Designing a Nanobody Against a Bacterial Globin

An arginine projects from a helix of this globin from the Terrabacteria group, offering a positive charge beside a patch of aromatic and methionine side chains. A 117-residue nanobody was varied against this site. Each mutant was compared with the parent, meaning the best design up to that point. All complexes were modeled, so every structure and binding outcome is a prediction rather than a measurement.

Target sequence: MEQTLYDQVGGEPFFEKLVAAFYVAIEQDELLRPMYPEDLEDSKRTMVLFLSQYWGGPTTYMQERGHPRLRMRHAPFRITKMARDHWMIAMSSALESVRSELTVDQFEEMTAYFEMAAHQMRNV

Starting nanobody: QVQLQESGGGLVQAGGSLRLSCKASGITLRFADTTWYRQAPGKERELVALILPNGSTNTVDSVKGRFTISRDNVQNTVYLEMNNLKPEDTAVYYCNADRPLLGLEYWGQGTQVTVSS

The two are predicted to dock like this:
């Protein structure tokens, strides 16, 4: 009976929109872009599936995570404080681009999650 | 600088139990997917169990009911508790951590589990 945040925001199409906006920002960021593969489509798909499941959507991410192919690769590199800050700026920009589709509480919940995740990205 | 160190493997008789540990440094497993894989001689590496950042878990059917994955966020360690072990479980067990928000993946070097009859 309880509706998940995934359902409340419109399901997978919402996360596709959010992730697309995020990767537009990544493509334009000179510090972050080299950390990602030349072809971003697998990265985008994985992120959509992960966020969908994280907020109560289908378990597709977990099911496909077990298949041999569905791993995205890019060159090993160090996640610095600066890279983390740029990442959060990119995600904040993406969240603003879909803000009209969110209530205040939904926006705050998503922002808090991404801020917490960003603070935990440091390799050093 | 990211390191995953597996431990807890060894030789055990069929029907026995082992607890594998994957201790991480340079990555916070609370925000990563952590997966146990295994590879038996002459076979492809296969997924055994997965735990997501939100605590959701999945195990493959062949070990369902016998293996349990869990995470200790204070120790930054993921465990694989293996019960009722069978000779077919003999393999090198690998820990894998993936940050899906970054698309970064790391592997441990593996720990040998040998189950004798």
């Amino acid at each position: 009976m309880e509706q998940t945040l995934y359902d409340q925001v419109g399901g997978e199409p919402f996360f596709e929109k959010l992730v697309a906006a995020f990767y537009v920002a990544i493509e334009q960021d000179e510090l972050l872009r080299p950390m990602y593969p030349e072809d971003l489509e697998d990265s985008k798909r994985t992120m959509v599936l992960f966020l969908s499941q994280y907020w109560g959507g289908p378990t597709t991410y977990m099911q496909e995570r077990g298949h041999p192919r569905l791993r995205m690769r890019h060159a090993p590199f160090r996640i610095t404080k600066m890279a983390r800050d740029h990442w959060m700026i990119a995600m904040s920009s993406a969240l603003e681009s879909v803000r009209s589709e969110l209530t205040v509480d939904q926006f705050e919940e998503m922002t808090a999650y991404f801020e917490m995740a960003a603070h935990q990205m440091r390799n050093v | 600088q990211v390191q995953l160190q597996e431990s807890g493997g060894g030789l055990v008789q069929a029907g026995g139990s082992l607890r594998l540990s994957c201790k991480a440094s340079g990555i916070t497993l609370r925000f990563a997917d952590t997966t146990w894989y295994r590879q038996a001689p002459g076979k492809e590496r296969e997924l055994v169990a997965l735990i997501l950042p939100n605590g959701s878990t999945n195990t493959v059917d062949s070990v369902k009911g016998r293996f349990t994955i869990s995470r200790d966020n204070v120790q930054n360690t993921v465990y694989l508790e293996m019960n009722n072990l069978k000779p077919e479980d003999t393999a090198v067990y690998y820990c894998n951590a993936d940050r899906p928000l970054l698309g970064l993946e790391y592997w441990g070097q593996g720990t040998q589990v040998t189950v004798s009859s």

Residues are numbered sequentially along each chain, not by an antibody convention. Substitutions are always in the binder.

1. The mutant had glutamate in place of Asp98 and isoleucine in place of Leu102, both in CDR3. Asp98 had formed a salt bridge with target Arg65, and Leu102 had rested on target Met121. The binder bearing both was predicted to outperform the starting design and became the parent. Glu98 kept the bridge, Ile102 added target Ile79 and Trp87, and binder Arg99 gained hydrogen bonds to the target backbone. Longer reach or fuller hydrophobic contact may have helped, but this mutant could not separate them.

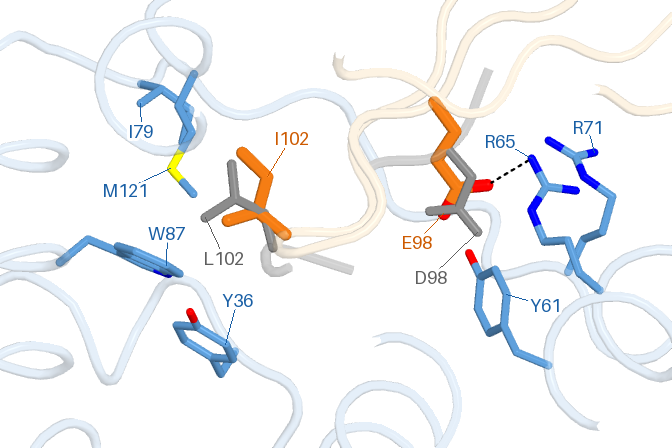
Glutamate in place of Asp98 and isoleucine in place of Leu102 near target Arg65, Ile79, Trp87 and Met121, with old side chains gray, new ones orange and target residues blue. The close-ups each come from a single predicted structure, whose polar contacts are dashed; the discussion ignores those that don't recur across predictions.

2. Phenylalanine was put in place of Leu52 in CDR2, and tryptophan in place of Glu105 in CDR3. The leucine had touched target Gln53, Tyr61 and Met62, while the glutamate had paired with target Arg71. Relative to the parent, these substitutions weakened the predicted association and were dropped. Phe52 lost Gln53, and Trp105 lay against target Met72, Arg73 and His74. The binder shifted, and its Asp33 lost a salt bridge to Arg65. Added bulk or lost charge pairing could have been responsible.

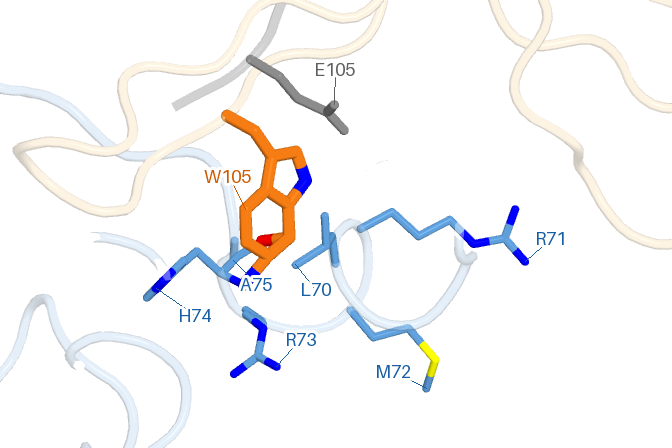
Tryptophan in place of Glu105, with target Arg71, Met72, Arg73 and His74.

3. Asparagine was tried in place of Phe31, a CDR1 residue lying against target Met116 and Gln120. The modeled interaction suffered, and the parent was retained. The mutant could not be placed reliably on the target, so its contacts were unknown. A small polar amide was probably a poor replacement for a broad nonpolar surface.

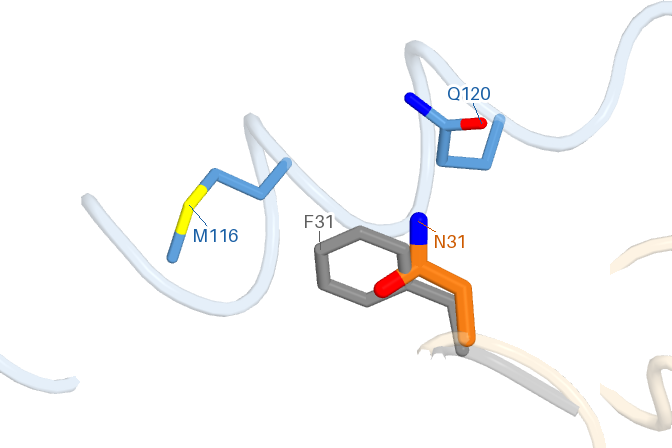
Asparagine in place of Phe31 near target Met116 and Gln120, with the mutant laid onto the parent's pose.

4. The next mutant carried alanine in place of Asn58, which had contacted target Met62 from CDR2. In silico, its affinity declined relative to the parent, and it was set aside. Modeling again gave no dependable arrangement of the complex. A methyl group may have been too short to cover Met62, or the amide may have supported the binder's own structure.

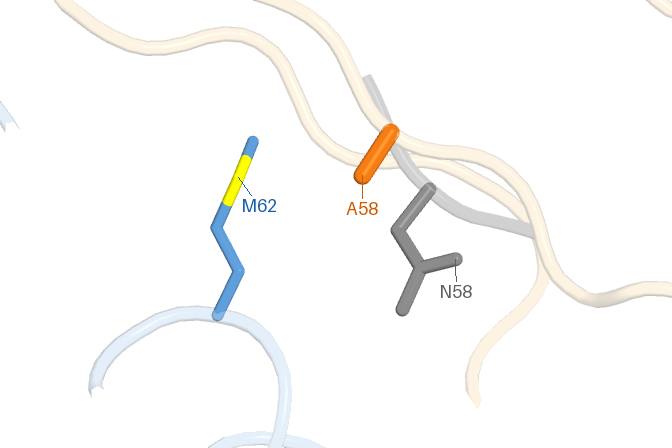
Alanine in place of Asn58, with target Met62.

5. Leucine was introduced in place of Arg99 in CDR3. The arginine had touched target Gln120 and Met121 and hydrogen-bonded to the backbone of both and of Arg122. The binder bearing leucine outperformed the parent in the prediction and replaced it. Leu99 kept only the contact with Gln120, so the contacts did not explain the gain. Possibly the old hydrogen bonds had not repaid the cost of desolvating and immobilizing a long, charged side chain.

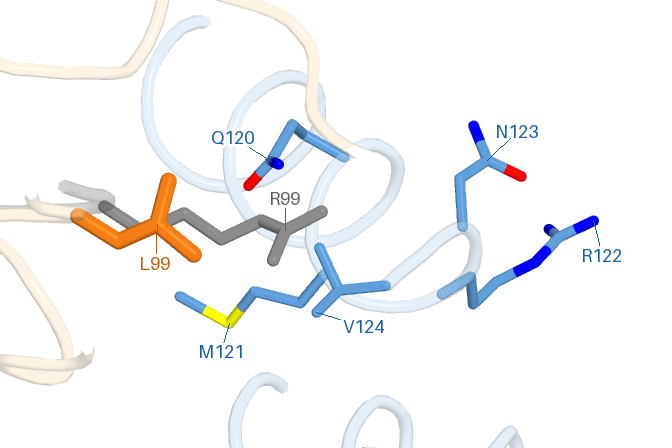
Leucine in place of Arg99, with the target segment from Gln120 to Val124.

6. Glutamate in place of Arg30 in CDR1 was combined with aspartate in place of Glu98. Arg30 had made no lasting target contact, whereas Glu98 had leaned on target Arg65 and formed a salt bridge with it. Relative to the parent, the pair greatly weakened the computed association and was discarded. Glu30 also lacked a steady partner, and Asp98 bridged to target Arg71 instead of Arg65. That exchange was a plausible cause, although the charge reversal at position 30 could have contributed.

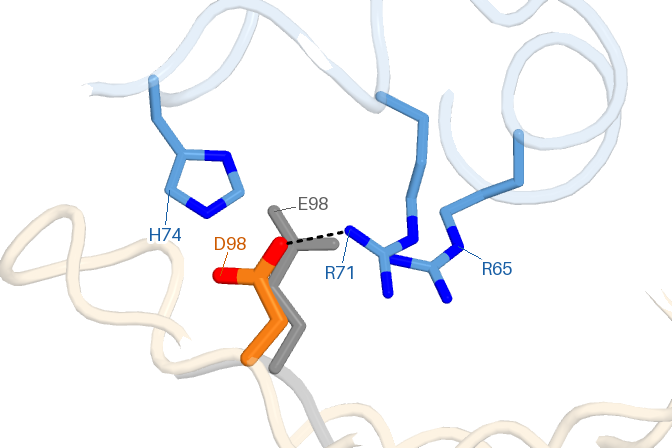
Aspartate in place of Glu98, with target Arg65, Arg71 and His74.

7. This mutant had isoleucine in place of Leu101. The CDR3 leucine had occupied a hydrophobic pocket formed by target Met47, Phe50, Leu51, Trp87, Tyr113 and Phe114. The predicted interaction suffered severely, and leucine was kept. Ile101 touched the same residues and also Ala117, but the whole binder moved. Isoleucine branches closer to the backbone than leucine does, so the pocket probably discriminated by shape even between isomers.

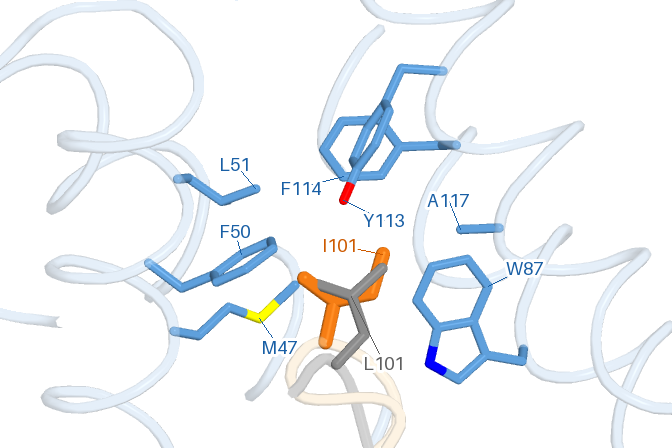
Isoleucine in place of Leu101, among target Met47, Phe50, Leu51, Trp87, Tyr113, Phe114 and Ala117.

8. Aspartate in place of Glu98, the salt-bridge partner of target Arg65, was next examined alone. In silico, affinity fell far below that of the parent, which stayed unchanged. Asp98 still bridged to Arg65 and added a hydrogen bond to target Tyr61, but the binder shifted. Its Asp33 lost the bridge to Arg65, and its Asn54 and Leu99 lost contacts with Tyr54 and Gln120, respectively. Glutamate's extra methylene apparently let the charges meet without disturbing the rest of the interface.

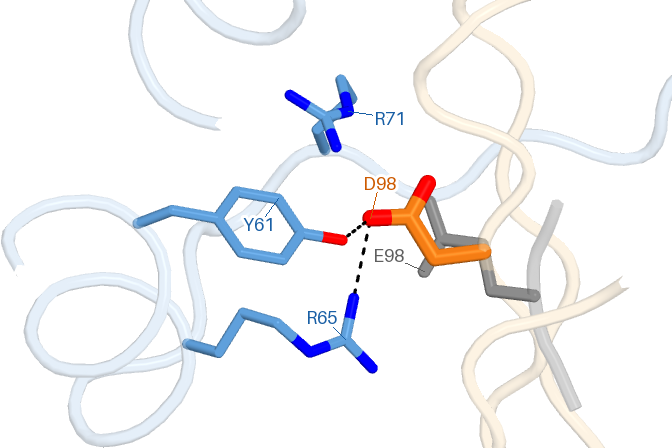
Aspartate in place of Glu98, with target Tyr61, Arg65 and Arg71.

9. CDR1 received proline in place of Ile27 and leucine in place of Phe31. Ile27 had only grazed target Gln120, while Phe31 had covered Met116 and Gln120. The binder bearing both was predicted to perform much like the parent and was not adopted. Pro27 remained marginal, and Leu31 kept the ring's partners while adding target Tyr113. Taken with the asparagine result, this suggested that position 31 needed nonpolar bulk more than aromaticity.

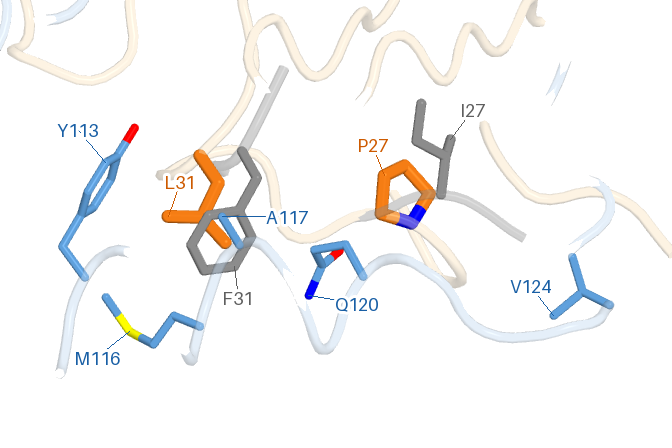
Proline in place of Ile27 and leucine in place of Phe31, with target Tyr113, Met116 and Gln120.

10. Threonine in place of Ile27 was paired with phenylalanine in place of Arg30. The isoleucine had brushed target Gln120, and the arginine had had no consistent partner. Relative to the parent, the substitutions sharply weakened the modeled association and were rejected. Neither new residue engaged the target steadily, yet the binder moved and its Leu101 lost contact with Trp87. The effect was presumably indirect, perhaps through the shape of CDR1, and could not be assigned to either substitution.

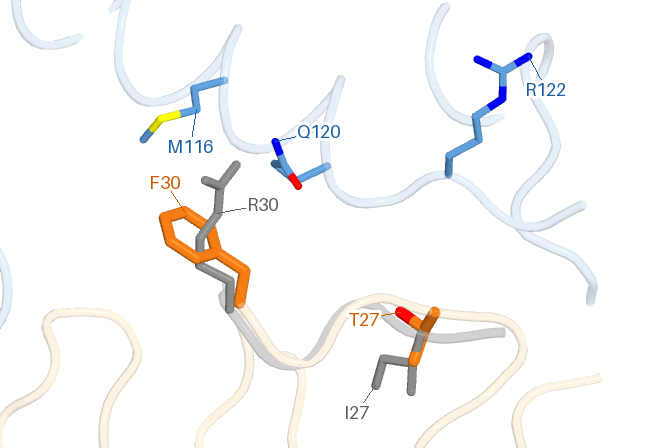
Threonine in place of Ile27 and phenylalanine in place of Arg30 near target Met116, Gln120 and Arg122, with the parent laid onto the new pose.

11. The mutant carried lysine in place of Thr28 in CDR1 and tyrosine in place of Asn96 in CDR3. The old residues had made only glancing contact with target Gln120 and Arg65, respectively. The computed interaction suffered badly, and neither substitution was kept. No trustworthy binding mode emerged. Tyrosine might have crowded Arg65, or lysine might have been repelled by nearby target Arg122, but both explanations were conjecture.

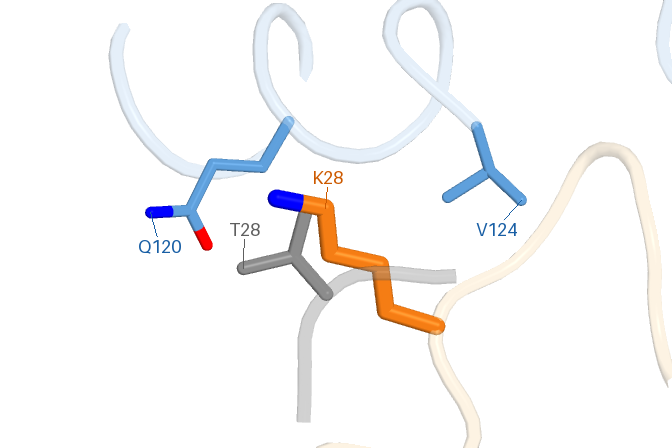
Lysine in place of Thr28, with target Gln120 and Val124.

12. Phenylalanine was tried in place of Ile102, which had touched target Trp87 and Met121 and made a backbone hydrogen bond to His74. In silico, affinity improved over the parent, and the substitution was carried forward. Phe102 gave up the hydrogen bond but kept both nonpolar partners and reached target Ala117 and Ala118. The small alanines probably left room that the ring filled better than isoleucine had.

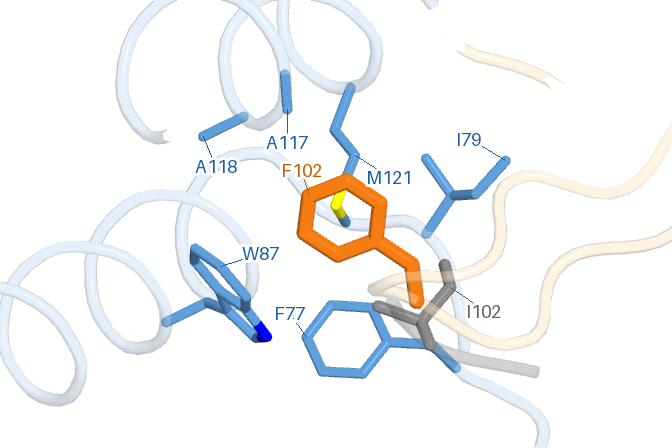
Phenylalanine in place of Ile102, with target Trp87, Ala117, Ala118 and Met121.

13. Aspartate was put in place of Asn54 in CDR2. The asparagine had lain against target Tyr54 and hydrogen-bonded to the backbone of target Gln53. The binder bearing aspartate was predicted to outperform the parent and succeeded it. Asp54 stayed against the tyrosine and now bonded to the Gln53 side chain, while binder Ser56 also gained a hydrogen bond to that residue. A carboxylate is a strong acceptor for a glutamine amide, which may explain the gain.

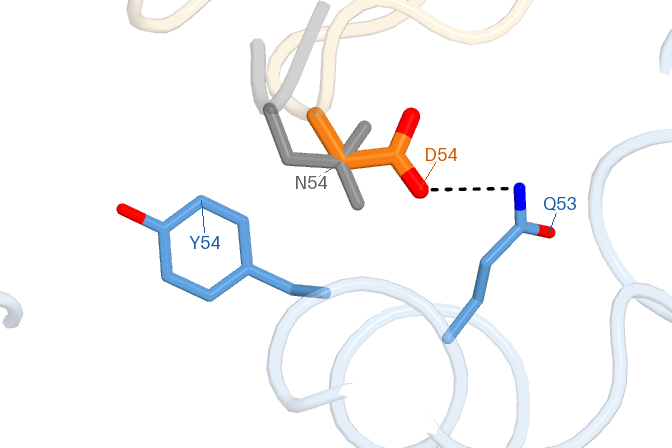
Aspartate in place of Asn54, with target Gln53 and Tyr54.

14. The mutant had histidine in place of Asp33 in CDR1. The aspartate had touched and hydrogen-bonded to target Tyr61 and formed a salt bridge with Arg65. Relative to the parent, histidine greatly weakened the predicted association and was not retained. His33 preserved the Tyr61 contacts and touched Arg65, but the bridge was gone, as was the bond from binder Asp54 to Gln53. Contact with the arginine was apparently no substitute for a complementary charge.

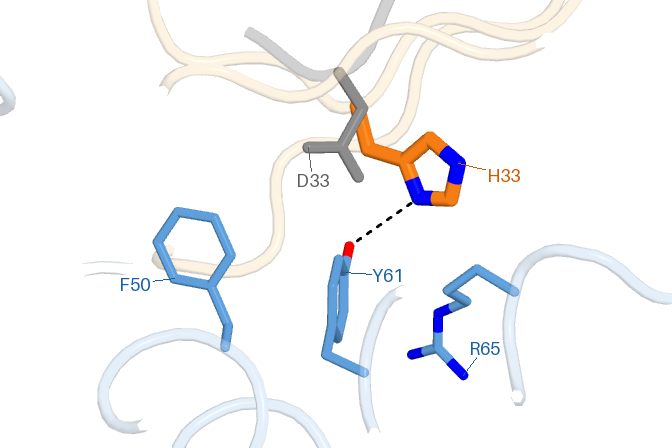
Histidine in place of Asp33, with target Phe50, Tyr61 and Arg65.

15. Valine was introduced in place of Pro100, a CDR3 residue resting on target Phe50. The modeled interaction was essentially unaffected, and the parent stood. Val100 touched both Phe50 and target Tyr61. A compact nonpolar side chain seemed sufficient here, with or without proline's ring.

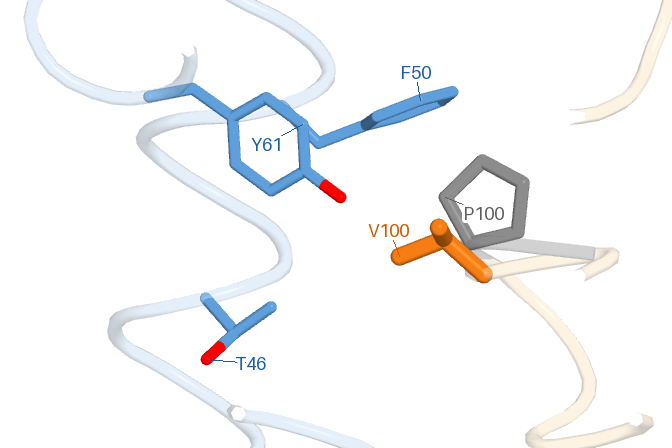
Valine in place of Pro100, with target Phe50 and Tyr61.

The best design was mutant 13, which carried Asp54, Glu98, Leu99 and Phe102. It was predicted to bind far better than the starting nanobody, and its interface was modeled with confidence.

Final nanobody: QVQLQESGGGLVQAGGSLRLSCKASGITLRFADTTWYRQAPGKERELVALILPDGSTNTVDSVKGRFTISRDNVQNTVYLEMNNLKPEDTAVYYCNAELPLFGLEYWGQGTQVTVSS

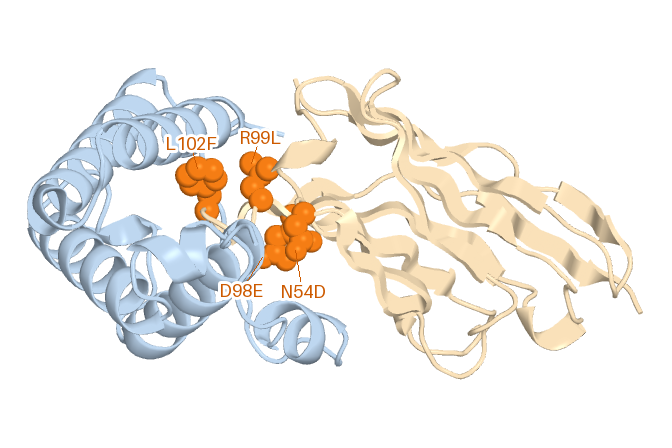
The final complex, with the target pale blue, the binder pale orange and side chains that differ from the start shown as orange spheres.

Against this target, the predictions favored a hydrophobic CDR3 tip supported by well-placed acidic residues. Leucine at binder position 101 suited the pocket around target Phe50, Trp87 and Phe114, and phenylalanine at 102 covered Trp87, Ala117, Ala118 and Met121. Target Arg65 was best met by aspartate at 33 and the longer glutamate at 98, which also paired with Arg69 in the final model. Around this core, the models favored aspartate at 54 for target Gln53, leucine over arginine at 99, a sizable nonpolar residue at 31, and proline or valine at 100.

They disfavored isoleucine at 101, a shorter acid at 98, histidine at 33, asparagine at 31 and alanine at 58. The paired substitutions at 52 and 105, 27 and 30, and 28 and 96 also fared poorly, although their individual effects remained unresolved.